User: A cysteine flanked by basic side chains marks a site on a helix-turn-helix transcriptional regulator from Enterobacteriaceae. What does a 79-residue minibinder need there?

Target: MSGILLSQLPKDIPASPLISVKELAILLGRKPQTIRKWLCQNSLPEGLPRPRKLNNKNCWLRTDIESFIAAMFSSNSNF

Starting binder: SEKEVKKIIKSIKKLKKKYDKIIDEEEKNGKYSEEEDKKIQLGFKKIKKILKILIKKNPKVKKKLEKILDKVKWFLDDD

Modelled complex:
């Protein structure tokens, strides 16, 4: 069990190219309701693109979210 | 009727203000009430159904109602 977990860590398995509201909340350290409020009120943080609706679910490209996080983290770490 | 539409818009604004307050308080306190989030989502699902009916019955305010419906749909992450 342990050896399998080490060789198959989740970060080594390709993630879905799409990020849901729930996953975005985890990545940003926020609650899902906060992200839904941002979408409803068109008040997303600067640089975070609006999602697409896919099967009535809000979805983002993982690469777009990774770029957003990298940009925000770089800015905050300098100041 | 126009009176009914005005009452529904007022109710939606009041509910959105309540959402903002709950969400902001939970962010401050590091807490998340899944039960409260579910209640809010059910409320918006009911509002969505009402808005769809009102749009069919009230063509003169269709554009205004569709803008509100779009915001409600962005909050909802299902159907």
């Amino acid at each position: 069990m342990s050896g399998i977990l080490l060789s198959q860590l989740p970060k080594d398995i390709p993630a879905s190219p799409l990020i849901s509201v729930k996953e975005l909340a985890i990545l940003l350290g926020r609650k899902p309701q906060t992200i839904r409020k941002w979408l409803c009120q068109n008040s997303l943080p600067e640089g975070l693109p609006r999602p697409r609706k896919l099967n009535n679910k809000n979805c983002w490209l993982r690469t777009d979210i990774e770029s957003f996080i990298a940009a925000m983290f770089s800015s905050n770490s300098n100041f | 009727s126009e009176k009914e539409v005005k009452k529904i818009i007022k109710s939606i604004k009041k509910l959105k203000k309540k959402y903002d307050k709950i969400i902001d308080e939970e962010e401050k306190n590091g807490k998340y009430s899944e039960e409260e989030d579910k209640k809010i989502q059910l409320g918006f699902k009911k509002i969505k159904k009402i808005l769809k009916i009102l749009i069919k019955k009230n063509p003169k305010v269709k554009k205004k109602l569709e803008k509100i419906l779009d915001k409600v749909k962005w909050f909802l992450d299902d159907d």

Model: The binder's F75 lies against that cysteine, target C40, and against target R36 and K37. Acidic binder residues D24, E27 and D37 pair with target K37, R30 and R36, respectively. Every structure and mutation effect here comes from a computed prediction, and none from measurement. Each step is compared with the parent, the best design so far.

User: What do I23V, K73R and F75Q do together?

Model: They are expected to hurt. In the parent, I23 rests on target Q33 and K37, and K73 makes a backbone hydrogen bond to target K53. Shortening I23 and replacing the F75 ring with an amide probably costs nonpolar packing, but the variant has no reliable placement, and no single mutation can be blamed.

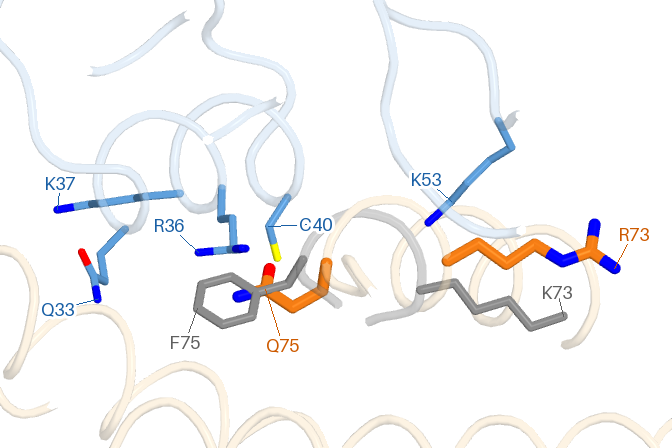
F75Q and K73R near target R36, K37, C40 and K53, with old side chains gray, new ones orange and target residues blue. Each close-up shows one of several predicted models, with close polar atoms joined by dashes; the text counts only contacts that most of the models share.

User: What about Q41Y in the binder's second helix?

Model: The calculation disfavors it. The glutamine only grazes target R36, and with tyrosine the binder's position becomes uncertain, leaving the cause unclear.

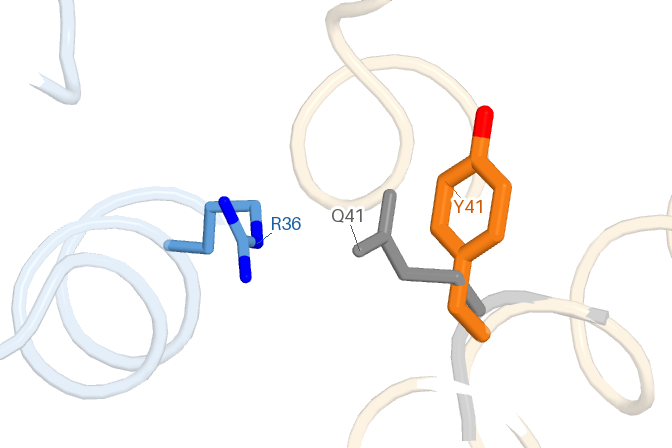
Q41Y beside target R36, overlaid on the parent's pose.

User: And S33N, in the loop before that helix?

Model: This is a poorer predicted binder. S33 has no lasting contact with the target and the variant cannot be placed reliably, so contacts offer no explanation.

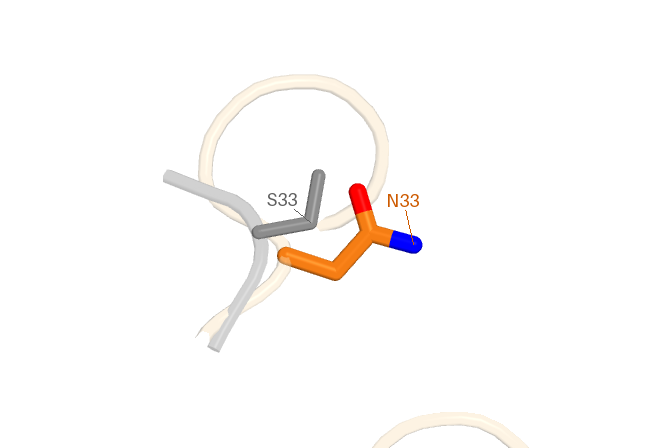
S33N overlaid on the parent's pose, with no target residue close enough to draw.

User: How does E36T in the second helix fare?

Model: It is expected to help greatly, and becomes the parent. Neither side chain holds a contact with the target. Elsewhere, binder E34 gains a salt bridge to target K22, while binder D77 leaves target V21. The benefit seems indirect, perhaps through an adjustment at the start of this helix.

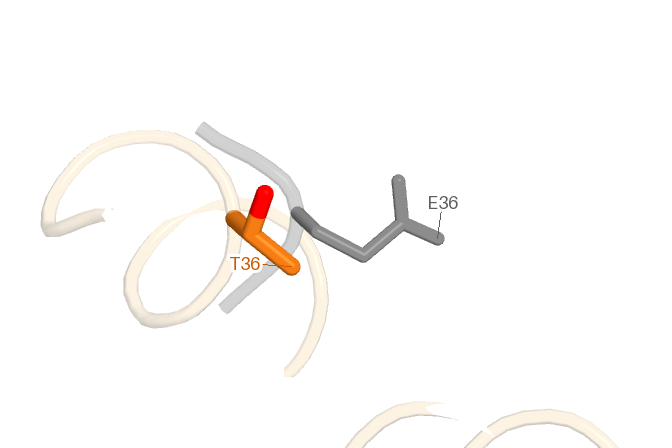
E36T, with no target residue nearby.

User: What does K73D do in the third helix?

Model: It is disfavored by the calculation. The hydrogen bond to target K53 survives, as a backbone bond can despite a reversed charge, but the salt bridge from binder E34 to target K22 disappears. That distant loss may contribute.

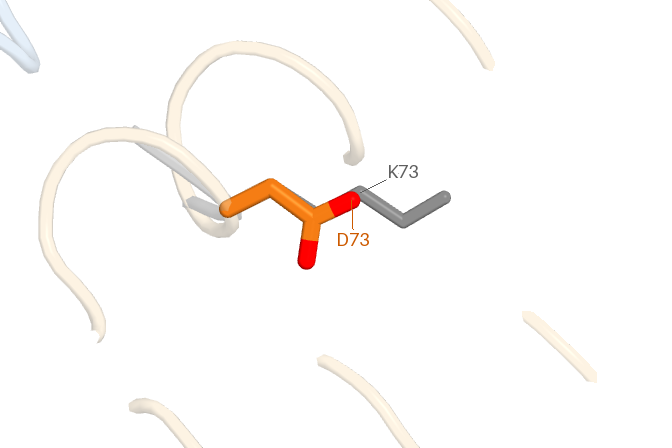
K73D, shown without target residues.

User: Suppose K7L, D20H and Q41Y come together.

Model: The result is a much poorer predicted binder. In the parent, K7 makes no stable target contact, D20 lies against target K37 and hydrogen-bonds to target Q41, and the binder's own Q41 leans on target R36. No dependable complex emerges for the variant, and the three effects cannot be separated.

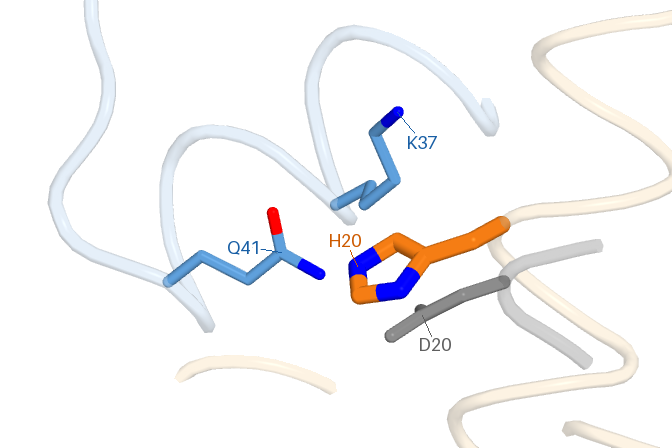
D20H near target K37 and Q41, overlaid on the parent's pose.

User: And D20H with K31I and K73D?

Model: That combination is expected to hurt. H20 trades the aspartate's hydrogen bond for packing against target K37, C40 and Q41. Binder residue 31 loses a glancing touch with target K31, while D73 keeps the backbone bond. Binder I23 also leaves target T34, and the E34 salt bridge goes. Since K73D is disfavored alone, it may account for some of this.

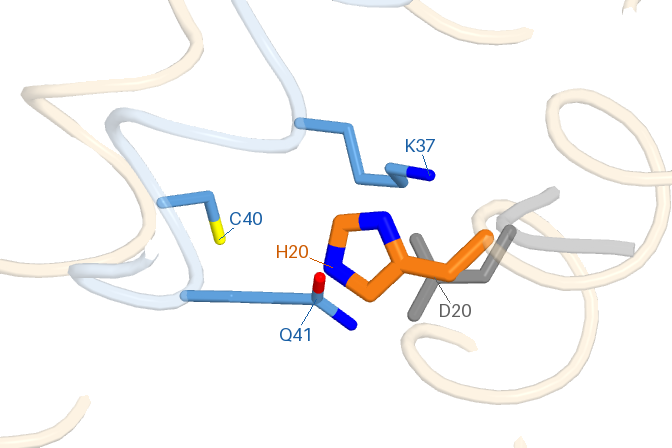
D20H with target K37, C40 and Q41.

User: What about D20H with Q41Y and W74A?

Model: The calculation favors this step, and all three mutations join E36T in the parent. H20 again spreads over target K37, C40 and Q41, and Y41 lies against target R36, a suitable partner for an aromatic ring. Where W74 touches target L39, R50, P51, K53 and N58, alanine keeps just the L39 contact and the backbone bond to N58.

Binder F44, D24 and D37 gain packing on target C40, K37 and Q33, respectively, while binder I23, Y32 and E34 each lose a contact. Removing the bulky indole may let the binder settle differently against the target helix, though no mutation earns the credit alone.

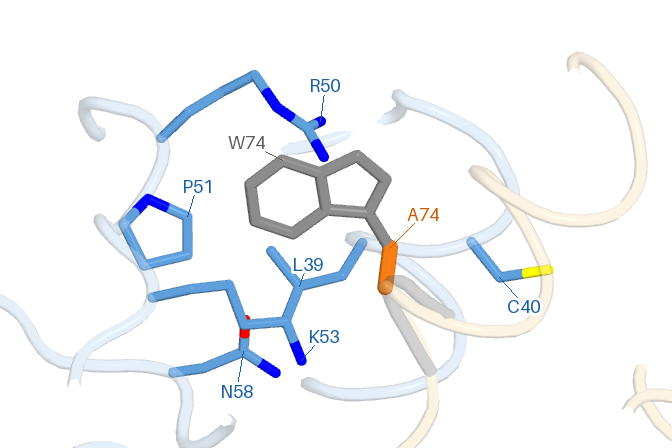
W74A among target L39, R50, P51, K53 and N58.

User: How do E27D, K71R and A74I compare with that parent?

Model: They are strongly disfavored by the calculation. In the parent, E27 bridges to target R30 and touches T34, K71 brushes target C40, and A74 sits on target L39. A shorter acid might fall short of the arginine, or branched isoleucine might fit badly, but the variant's placement is too uncertain to tell.

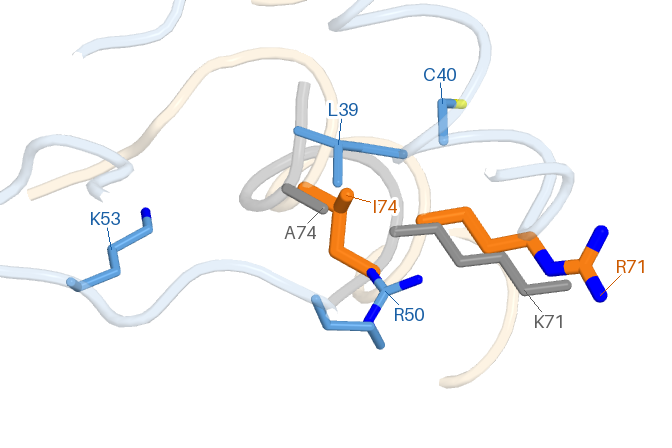
A74I and K71R near target L39, C40, R50 and K53.

User: What does K64E do in the third helix?

Model: Predicted binding is essentially unchanged, and the parent stays. Neither residue engages the target steadily, which probably explains why the charge reversal matters so little.

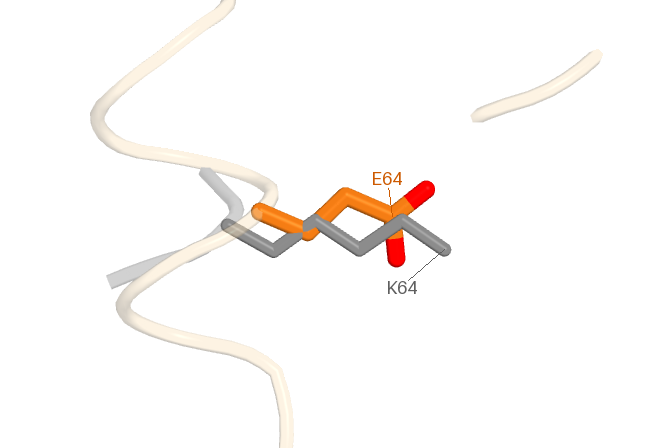
K64E, with no target residue in range.

User: And Y32D in the binder's loop?

Model: It is expected to hurt badly. The tyrosine rests against target K31 and Q33. With aspartate the binder adopts another pose, in which residue 32 hydrogen-bonds to target K53, N56 and N58. Those bonds belong to a different arrangement, and the shift suggests that the ring helps hold the original one.

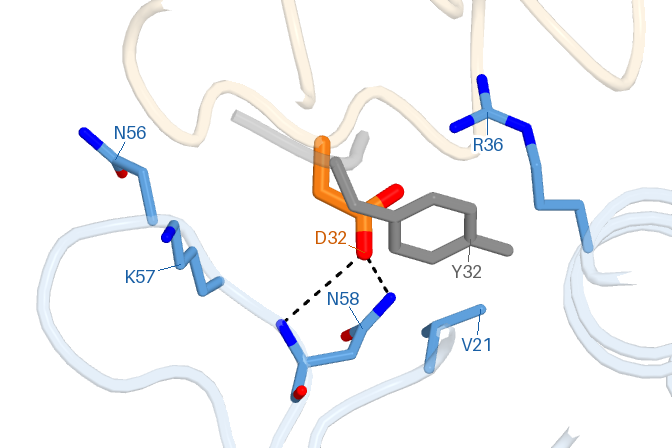
Y32D near target N56, K57 and N58, with the parent overlaid on the new pose.

User: What about D77S in the tail?

Model: Serine makes a far poorer predicted binder. D77 lies against target K57 and hydrogen-bonds to both the backbone and side chain of target N58, whereas serine merely touches target V21 and N58. Binder Y32, D37 and F44 also lose interactions with target Q33, R36 and C40. The carboxylate appears to pin the tail and steady the wider interface.

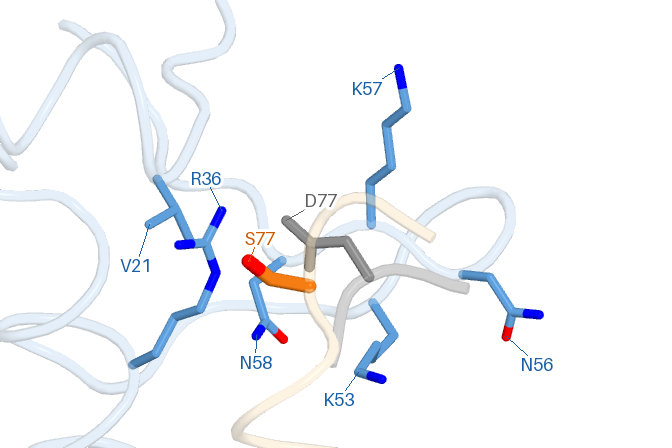
D77S with target V21, K57 and N58.

User: How does A74Y fare?

Model: The calculation heavily disfavors it. Tyrosine keeps alanine's contacts and adds target R50, P51 and K53, but binder E26 loses its hydrogen bond to target Q33, and binder D37 its salt bridge to target R36. Earlier parents accommodate tryptophan here, so a ring can fit; in this parent, its packing seems to come at the expense of polar bonds elsewhere.

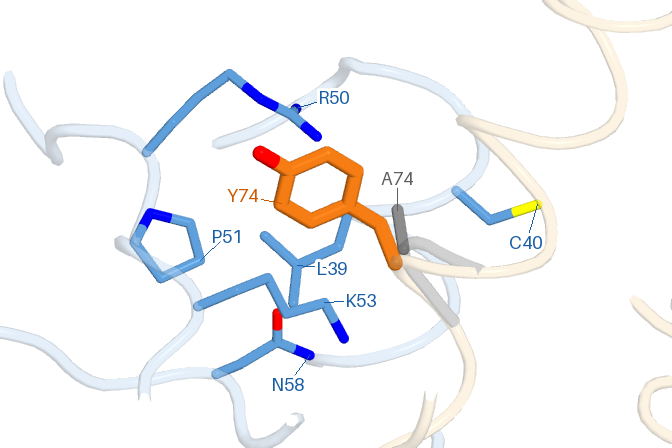
A74Y among target L39, R50, P51 and K53.

User: And F44K in the second helix?

Model: This mutation is expected to hurt a great deal. F44 covers target C40, and the lysine variant finds no convincing position. Plausibly, a positive charge is a poor substitute for a ring against cysteine, especially on so basic a surface.

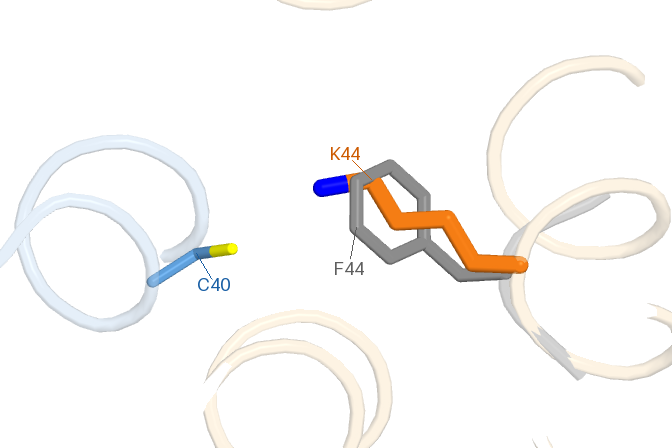
F44K beside target C40, overlaid on the parent's pose.

User: What happens with A74N, F75Y and D78H?

Model: Together they give a much poorer predicted binder. A74 and F75 make nonpolar contacts around target L39 and C40, and D78 pairs backbone to backbone with target N56. Burying new polar groups at 74 and 75 could be costly, as could losing the tail's acid, but there is no trustworthy complex to distinguish these ideas.

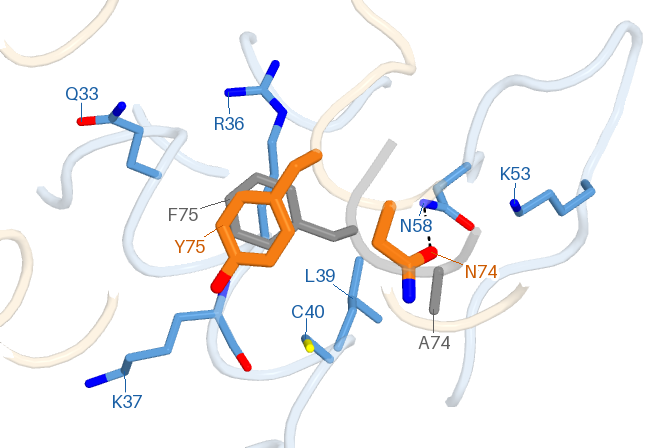
A74N and F75Y near target R36, K37, L39 and C40.

User: And F75E by itself?

Model: It is sharply disfavored by the calculation. The phenyl ring nestles against target R36, K37 and C40, while the glutamate variant has no well-defined pose. Despite the nearby positive charges, this spot probably needs a nonpolar group against the cysteine and the hydrocarbon stems of arginine and lysine, consistent with the step containing F75Q.

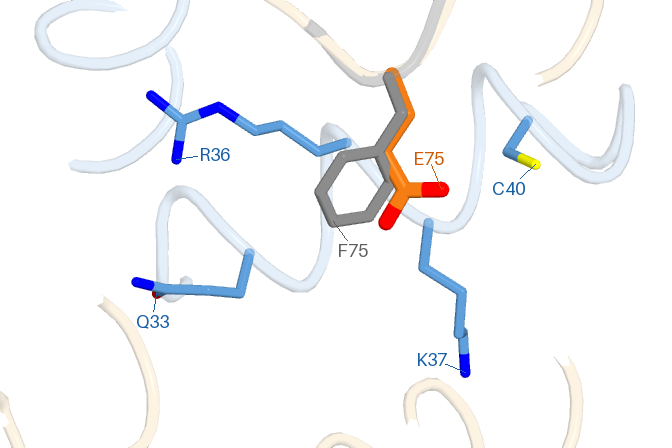
F75E with target Q33, R36, K37 and C40.

User: Which design comes out best overall?

Model: The one carrying D20H, E36T, Q41Y and W74A is a far better predicted binder than the start, with a confidently modelled interface.

Its sequence: SEKEVKKIIKSIKKLKKKYHKIIDEEEKNGKYSEETDKKIYLGFKKIKKILKILIKKNPKVKKKLEKILDKVKAFLDDD

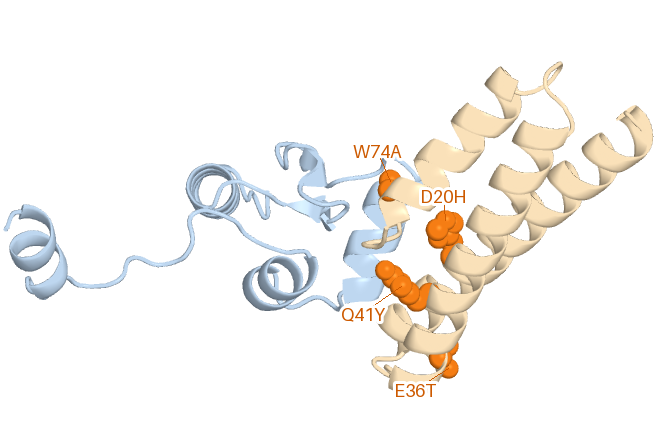
The whole complex, with the target pale blue, the binder pale orange and the side chains from D20H, E36T, Q41Y and W74A as orange spheres.

User: So what does this target want from a binder?

Model: The predictions favor aromatic rings on the binder at F44 and F75, around target C40, and at Y32, against target K31 and Q33. They also favor D77 bonding to target N58. Single mutations support each of these. Binder D24, E27 and D37 complement the target's basic residues, though none is tested alone.

Threonine is preferred to glutamate at binder position 36, apparently indirectly. H20, Y41 and A74 are favored as a set, although Y41 alone is disfavored in the starting design. The predictions argue against putting charges in place of those three rings, shortening D77 to serine, or adding packing at 74 that sacrifices polar bonds elsewhere.